An antibody Fv modelled against a Chloroflexota ribonuclease P protein component

The Fv covered a surface of the ribonuclease P protein component from Chloroflexota that was made up of a strand, the exposed loop following it, and neighbouring parts of the fold, including the C-terminus. All structures and effects on binding came from a computational model, and none was measured.

Target sequence: MEKKFRLRKSKDFLQFRSGRKTYSDQLLRILFRFNCTSFSRVGFSVGKNVGNAVTRNRIKRRLREIVVLSDLLSSFQGDLIIIAKPNSGKSSFDDIRNSLISLVKRI

Starting Fv: VH: QVQLQQPGAELVKPGASVRLSCKASGYTFTKQAMYWVRQRPGQGLQSIGGILPKIDETNFNERFKTKATLTVDKSSSIAYLQLNSLTSEDSAVYYCTRMKLTEYGNVLGYWGQGTLVTVSA VL: DIQMTQTTSSLSASLGDRVTISCRASQDIDGNLNWYQQKPDGTVKLLIYYASNLESGVSSRFSGSGSGTDYSLTIKNLEQEDIATYFCQQDYSDPMTFGGGTKLEIK

The predicted pose of the binder on its target:
Amino acid sequence: MEKKFRLRKSKDFLQFRSGRKTYSDQLLRILFRFNCTSFSRVGFSVGKNVGNAVTRNRIKRRLREIVVLSDLLSSFQGDLIIIAKPNSGKSSFDDIRNSLISLVKRI
Amino acid sequence: QVQLQQPGAELVKPGASVRLSCKASGYTFTKQAMYWVRQRPGQGLQSIGGILPKIDETNFNERFKTKATLTVDKSSSIAYLQLNSLTSEDSAVYYCTRMKLTEYGNVLGYWGQGTLVTVSA
Amino acid sequence: DIQMTQTTSSLSASLGDRVTISCRASQDIDGNLNWYQQKPDGTVKLLIYYASNLESGVSSRFSGSGSGTDYSLTIKNLEQEDIATYFCQQDYSDPMTFGGGTKLEIK
């Protein structure tokens, strides 16, 4: 995934303090902010509450794979932060995929 | 056929507010962002901001955050730009423009004819 | 904000000429550069998107090129209908911004 489609965690998360929409389910939370650019961007937040470093890296990799394989950036206009909830660390790839697709459809 | 209909002109007094309309037709109004751009006499184009009607979410050029408010009426497919505390510096043509999705992303592909706002004492 | 500069504010040319209008961004915009035509009556239309892609219904006499910070619009075989002001615009970063415009006149 090209760098221009990525949000960096620390700097970019500050822009989501207001004027954003939030959607969540049992596995994920998404933060959405409408942007004025020609393309959408995505960031990933997988905290220590999801699991150990191996688990967190696996979940982050799965989320990136879902974004690419589902062409998810073409389904909304804006910046998206995907936050993994603890249950995602124990969930299958397909459950995480269905969760993310379902949440993005709400935008 | 996509159409963005704007009134041709508005005459307003300093200190007043005005609400400019952009009636959209020929597409599903909630599926596309609507943007507003202004052009003062002899000047270039300035982005004011945009709105995503489905979730009522806005993005403003920070220079216009206190001057402008963007809203939509989804049932009528109308986007609104409200301008507050008007001064002569706000005299301009105001365009609504709709995003068009391309293989490279969203671009301002459809334009209204513009509304000339004249702020006169 | 990304500043877009069109150093030539006015350009005079003859029918049949080839003209080139320049646009410079204050930073690399990765080809996220669009060109618009504004006719004397105020009508605005998209000509070129993503630096070099011709919008549907736009004459092939128009072409765009450039990368990084430097972009140009070329109009060949000038016709009377080409009397207009031409604006570049970046949509790489919020807020989207426009160049000051280049007014084309036929002498």

Numbering is sequential along each chain, without an antibody numbering scheme. Binder residues carry the prefix VH or VL, and unprefixed residues belong to the target. In the starting complex, VH CDR-H1 and CDR-H2 surrounded Phe34, with CDR-H2 also reaching Phe32 and Ile107. CDR-H3 and VL met the loop from Asn35 to Phe39, and VL Asp30 formed a salt bridge with Lys4. Each variant was built on, and compared with, the best design so far, called the incumbent.

Variant 1. VH K54G removed a CDR-H2 lysine that hydrogen-bonded to the backbone of Lys105 and Ile107 and lay against Ile107. The swap was predicted to be harmful, and the starting design remained the incumbent. The model could not place the variant reliably. Glycine has neither the reach nor the amino group of lysine, so the hold on the target's C-terminus was probably lost.

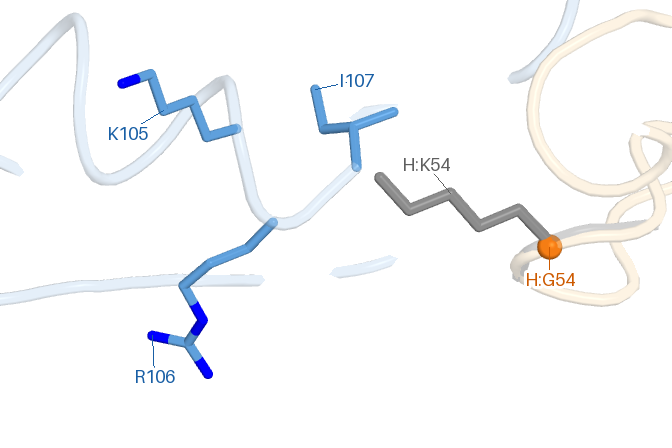
VH K54G beside Lys105, Arg106 and Ile107, with the old side chain gray, the new one orange and target residues blue, as in all close-ups. Only one of the repeated predictions is pictured each time, with dashes for its possible hydrogen bonds; the discussion ignores those that don't recur across predictions.

Variant 2. VH E57S + VL D94S replaced two acidic residues. VH Glu57 had rested on Phe34, while VL Asp94 had contacted Asn35 and Cys36 and hydrogen-bonded to the backbone of Cys36 and Thr37. Predicted binding was improved, and both swaps were carried forward. VH Ser57 now bonded to the backbone of Phe34, and VL Ser94 to that of Asn35. Small neutral hydroxyls may have suited this loop by reaching its backbone without burying charge, although neither swap was tested alone.

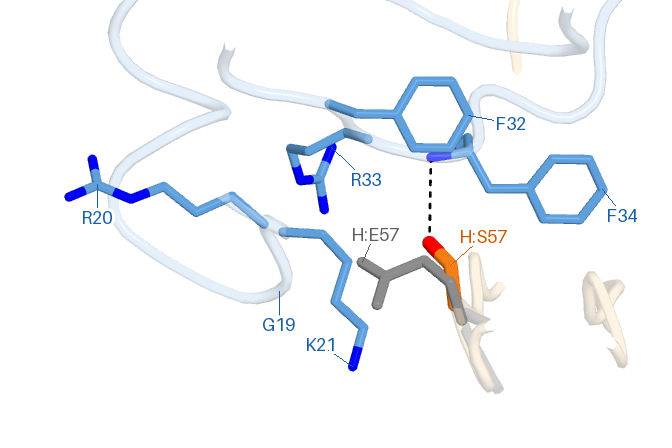
VH E57S with Lys21, Phe32, Arg33 and Phe34 among the surrounding target residues.

Variant 3. VH K54E reversed the charge of the lysine bonded to the backbone of Lys105 and Ile107. Predicted binding was greatly reduced, and the swap was discarded. No dependable arrangement of the complex emerged. Like glycine, glutamate cannot donate a side-chain hydrogen bond to backbone oxygens, and its negative charge may also have been repelled by them.

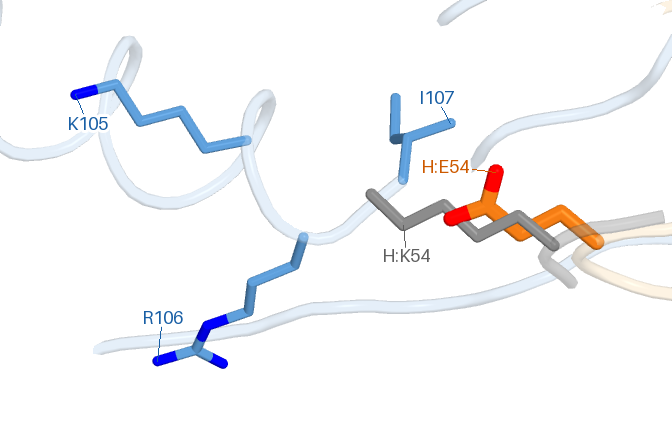
VH K54E next to Lys105, Arg106 and Ile107.

Variant 4. VH L101K changed a CDR-H3 leucine that only grazed Ser74. This swap was predicted to be very helpful and joined the incumbent. VH Lys101 formed a hydrogen bond to the backbone of Ser74, a helical residue. A long side chain ending in a donor apparently turned a marginal hydrophobic contact into a specific polar one.

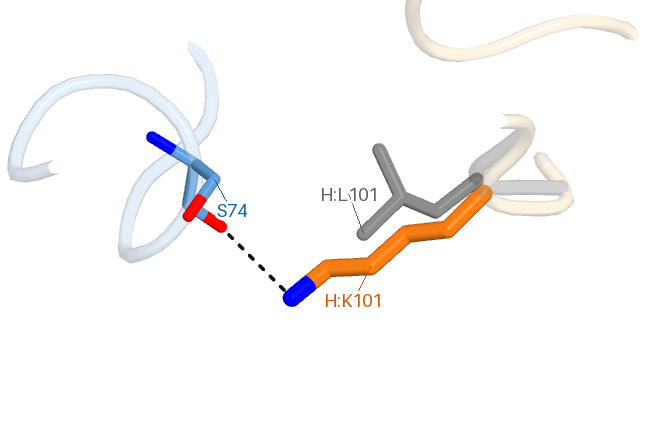
VH L101K and the target's Ser74.

Variant 5. VL N32Q lengthened a CDR-L1 amide that hydrogen-bonded to Ser38. The incumbent was retained, because predicted binding was reduced. VL Gln32 kept the bond and lay against Phe39, but VL Tyr92 lost its own contact with that ring. The extra methylene may have disturbed a better aromatic pairing.

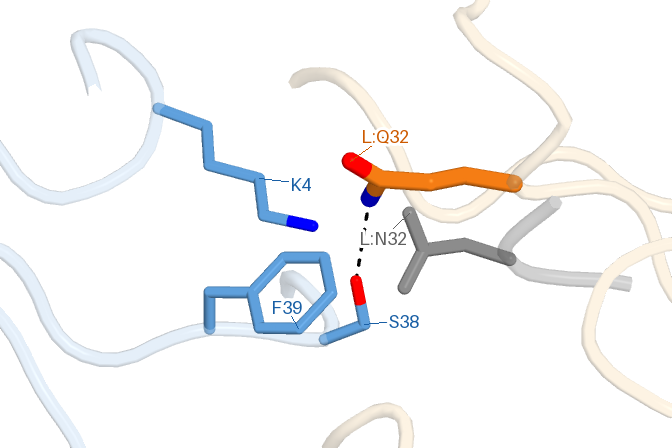
VL N32Q near Lys4, Ser38 and Phe39.

Variant 6. VH N106W altered a CDR-H3 residue that shared a main-chain hydrogen bond with Ser38 and leaned on Gln77. The swap was predicted to be helpful and was kept. VH Trp106 preserved both interactions and extended to Phe39, Ser74 and Phe76, although VH Met99 lost its packing against Cys36. The broad indole probably covered a partly aromatic patch that asparagine was too small to span.

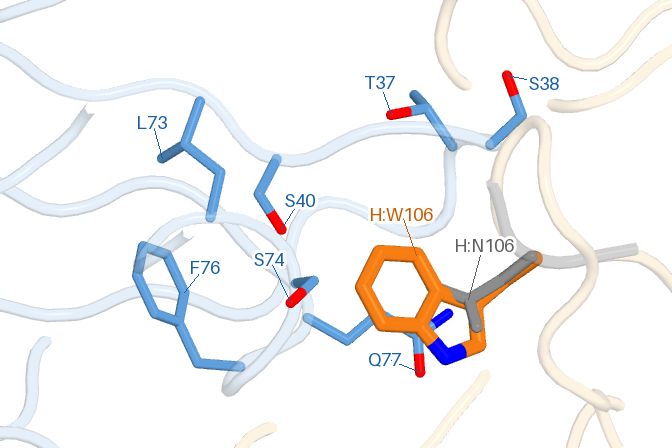
VH N106W among target residues including Ser38, Ser74, Phe76 and Gln77.

Variant 7. VH Q32Y + VH M99N changed a glutamine with no persistent target contact and a methionine that brushed Phe34, Thr37 and Gln77. Predicted binding was essentially unchanged, so neither swap was adopted. VH Asn99 hydrogen-bonded to Gln77, VH Tyr32 just reached the same residue, and VH Tyr35 gained contact with Phe34. Meanwhile, VH Ser57 lost its bond to Phe34 and VH Trp106 its contact with Phe39. The gains and losses may have cancelled.

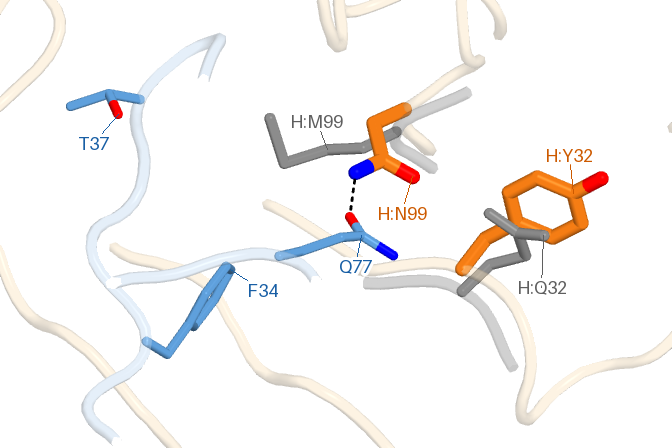
VH Q32Y + VH M99N with Phe34, Thr37 and Gln77.

Variant 8. VH G50E + VH D56S replaced a glycine in slight contact with Phe34 and Cys36 and an aspartate that skimmed Lys21. The pair was predicted to be very harmful and was dropped. The model found no trustworthy binding position. A glutamate could have crowded Phe34 and put charge in a nonpolar setting, but a contribution from VH D56S could not be excluded.

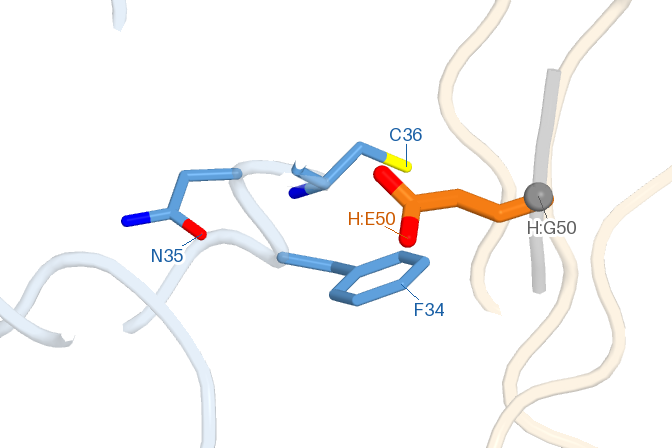
VH G50E, overlaid on the earlier design's pose, with Phe34, Asn35 and Cys36.

Variant 9. VL I29V + VL E55Q made conservative changes in CDR-L1 and CDR-L2, at positions with no lasting target contact. Together they were predicted to be harmless, but offered no gain and were not kept. Both new residues stayed clear of the target, which probably explained the result. VL Met96 picked up a contact with Cys36 without evident benefit.

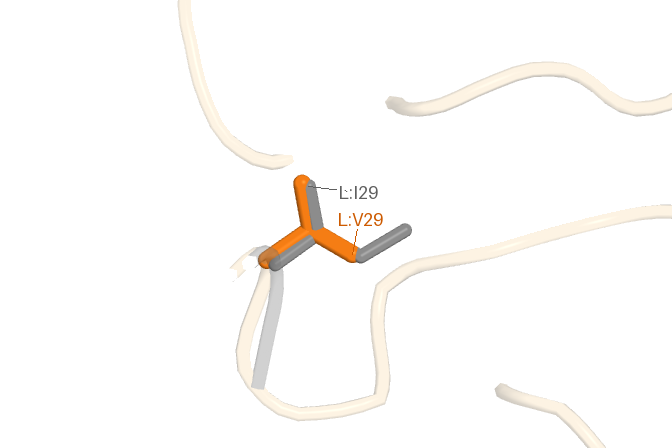
VL I29V, with no target residue near enough to be drawn.

Variant 10. VH Q32Y + VH D56E combined a swap at the non-contacting glutamine with a lengthening of the aspartate at the fringe of Lys21. Predicted binding was about the same, and the incumbent stood. Neither new side chain engaged the target consistently, suggesting that both were peripheral. Elsewhere, VH Met99 settled against Cys36, and VH Trp106 exchanged its Phe39 and Phe76 contacts for packing against Ser38.

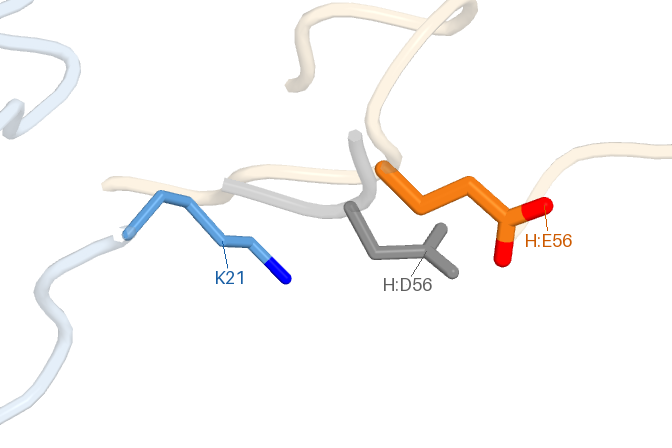
VH D56E and the target's Lys21.

Variant 11. VL E55Q, now alone, neutralised the CDR-L2 glutamate that had no regular contact with the target. It was predicted to be harmless, with no advantage, and was set aside. VL Gln55 made no steady contact either. VH Trp106 again shifted from Phe39 and Phe76 towards Ser38, so those aromatic contacts appeared to vary at little cost.

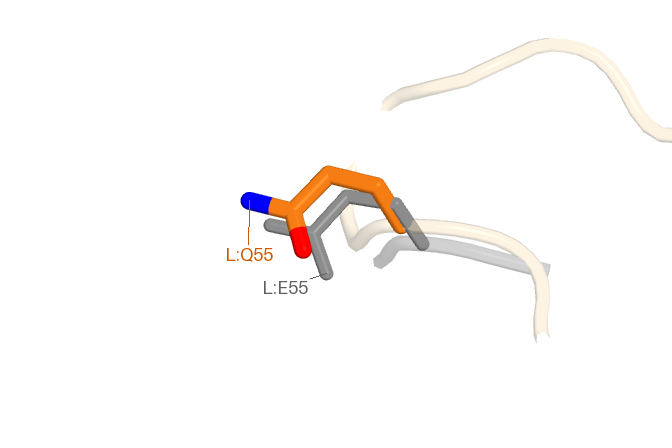
VL E55Q, with no target residue within drawing range.

Variant 12. VH D56E + VL N53S changed the aspartate that lightly touched Lys21 and a CDR-L2 asparagine away from the contact surface. The pair left predicted binding effectively unchanged and was not carried forward. VH Glu56 only grazed Lys21, VL Ser53 remained unengaged, and VH Trp106 lost contact with Phe39. The longer acid formed no salt bridge, which may be why it added nothing.

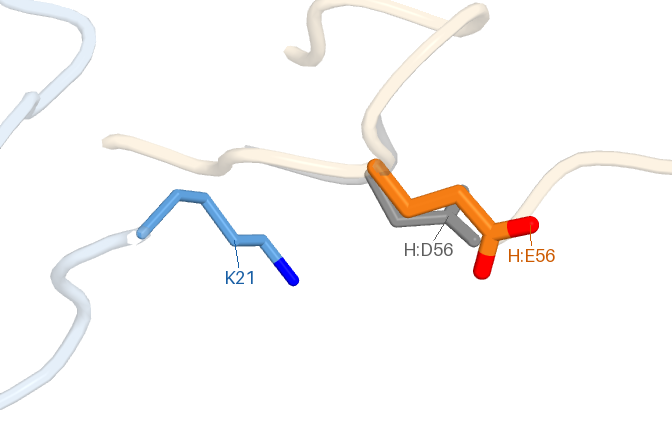
VH D56E shown with Lys21.

Variant 13. VH L52V shortened a CDR-H2 leucine that lay against both Phe32 and Phe34. Predicted binding was reduced, and the leucine was retained. VH Val52 still met Phe34 but no longer reached Phe32, and a new contact between VH Met99 and Phe34 did not compensate. The length of leucine seemed necessary to bridge the two rings.

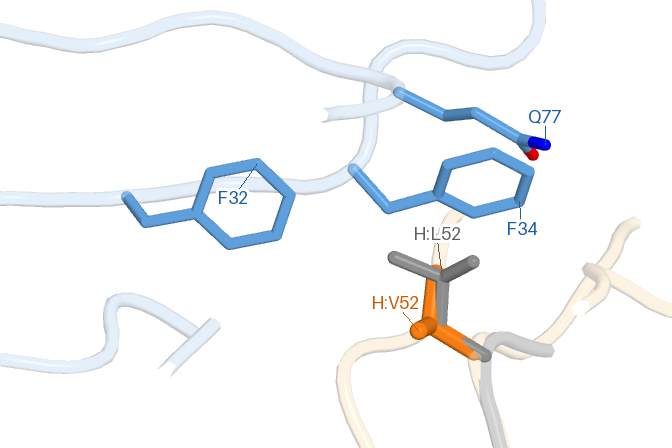
VH L52V with Phe32, Phe34 and Gln77.

Variant 14. VH I55Y + VH G105S enlarged two residues. VH Ile55 had nestled against Phe32 and Ile107 while its backbone bonded to Lys21, and VH Gly105 had made a faint contact with Ser38. The combination was predicted to be strongly harmful and was rejected. Its placement on the target was too uncertain to assign contacts. Tyrosine may have overfilled the hydrophobic site, or serine may have strained CDR-H3 beside VH Trp106; the two effects were not separated.

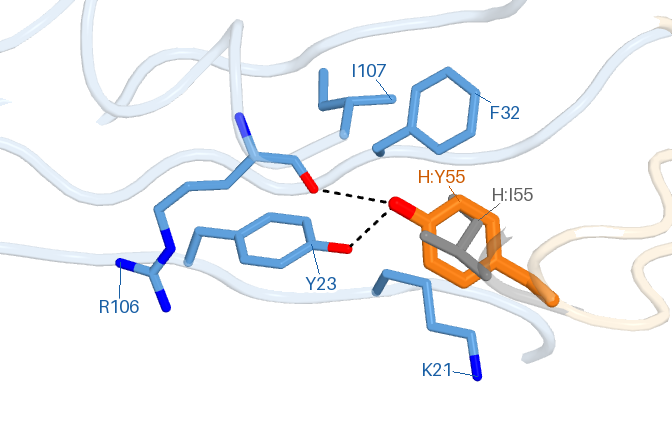
VH I55Y amid Lys21, Tyr23, Phe32, Arg106 and Ile107.

Variant 15. VH A33S + VH G50Y changed a CDR-H1 alanine that sat against Phe34 and the glycine bordering Phe34 and Cys36. Predicted binding was sharply reduced, and the incumbent stayed. No reliable complex was obtained. As in variant 8, a large side chain at VH position 50 may have taken space needed by Phe34, though the added hydroxyl of VH Ser33 could also have contributed.

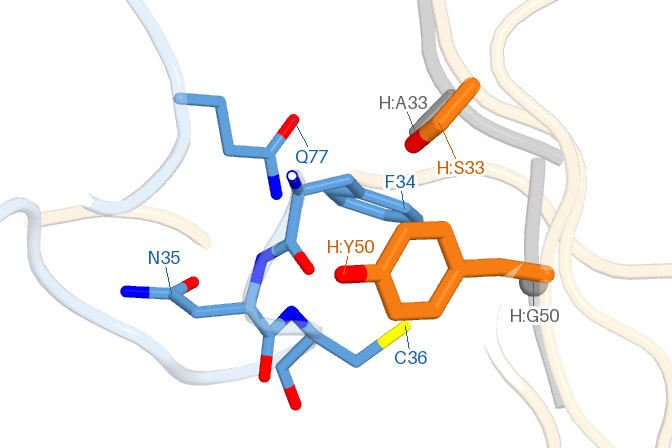
VH A33S + VH G50Y, superimposed on the earlier design's pose, with Phe34, Asn35, Cys36 and Gln77.

The best design overall was variant 6, which carried VH E57S + VH L101K + VH N106W + VL D94S. Its predicted binding was greatly improved over the start, although the modelled interface was only moderately certain.

Final Fv: VH: QVQLQQPGAELVKPGASVRLSCKASGYTFTKQAMYWVRQRPGQGLQSIGGILPKIDSTNFNERFKTKATLTVDKSSSIAYLQLNSLTSEDSAVYYCTRMKKTEYGWVLGYWGQGTLVTVSA VL: DIQMTQTTSSLSASLGDRVTISCRASQDIDGNLNWYQQKPDGTVKLLIYYASNLESGVSSRFSGSGSGTDYSLTIKNLEQEDIATYFCQQDYSSPMTFGGGTKLEIK

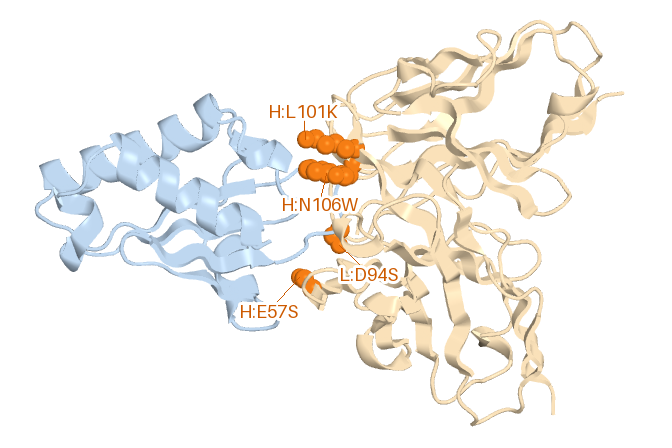
The final complex, with the target pale blue, the binder pale orange and the side chains that differ from the start as orange spheres.

For this target, the predictions favored a close nonpolar fit around Phe32 and Phe34, supplied by VH Ala33, VH Leu52 and VH Ile55, together with hydrogen bonds to exposed backbone. Lysine was preferred at VH 54, facing Lys105 and Ile107, and at VH 101, facing Ser74. A large aromatic side chain suited VH 106, between the Ser38 loop and Gln77. Serines at VH 57 and VL 94 were favored as a pair. The loop was also held by VH Tyr35, VH Asn59, VL Asp91 and VL Tyr92, which were never varied, and by VL Asn32, whose short amide was preferred to glutamine.

The predictions argued against replacing VH Lys54 with glycine or an acid, shortening VH Leu52 or lengthening VL Asn32. They also cautioned against added bulk at VH Gly50, VH Ile55 and VH Gly105, and against a hydroxyl in place of VH Ala33, though that evidence came only from paired swaps. Changes at the margins of the interface, including those in CDR-L2, brought no predicted gain.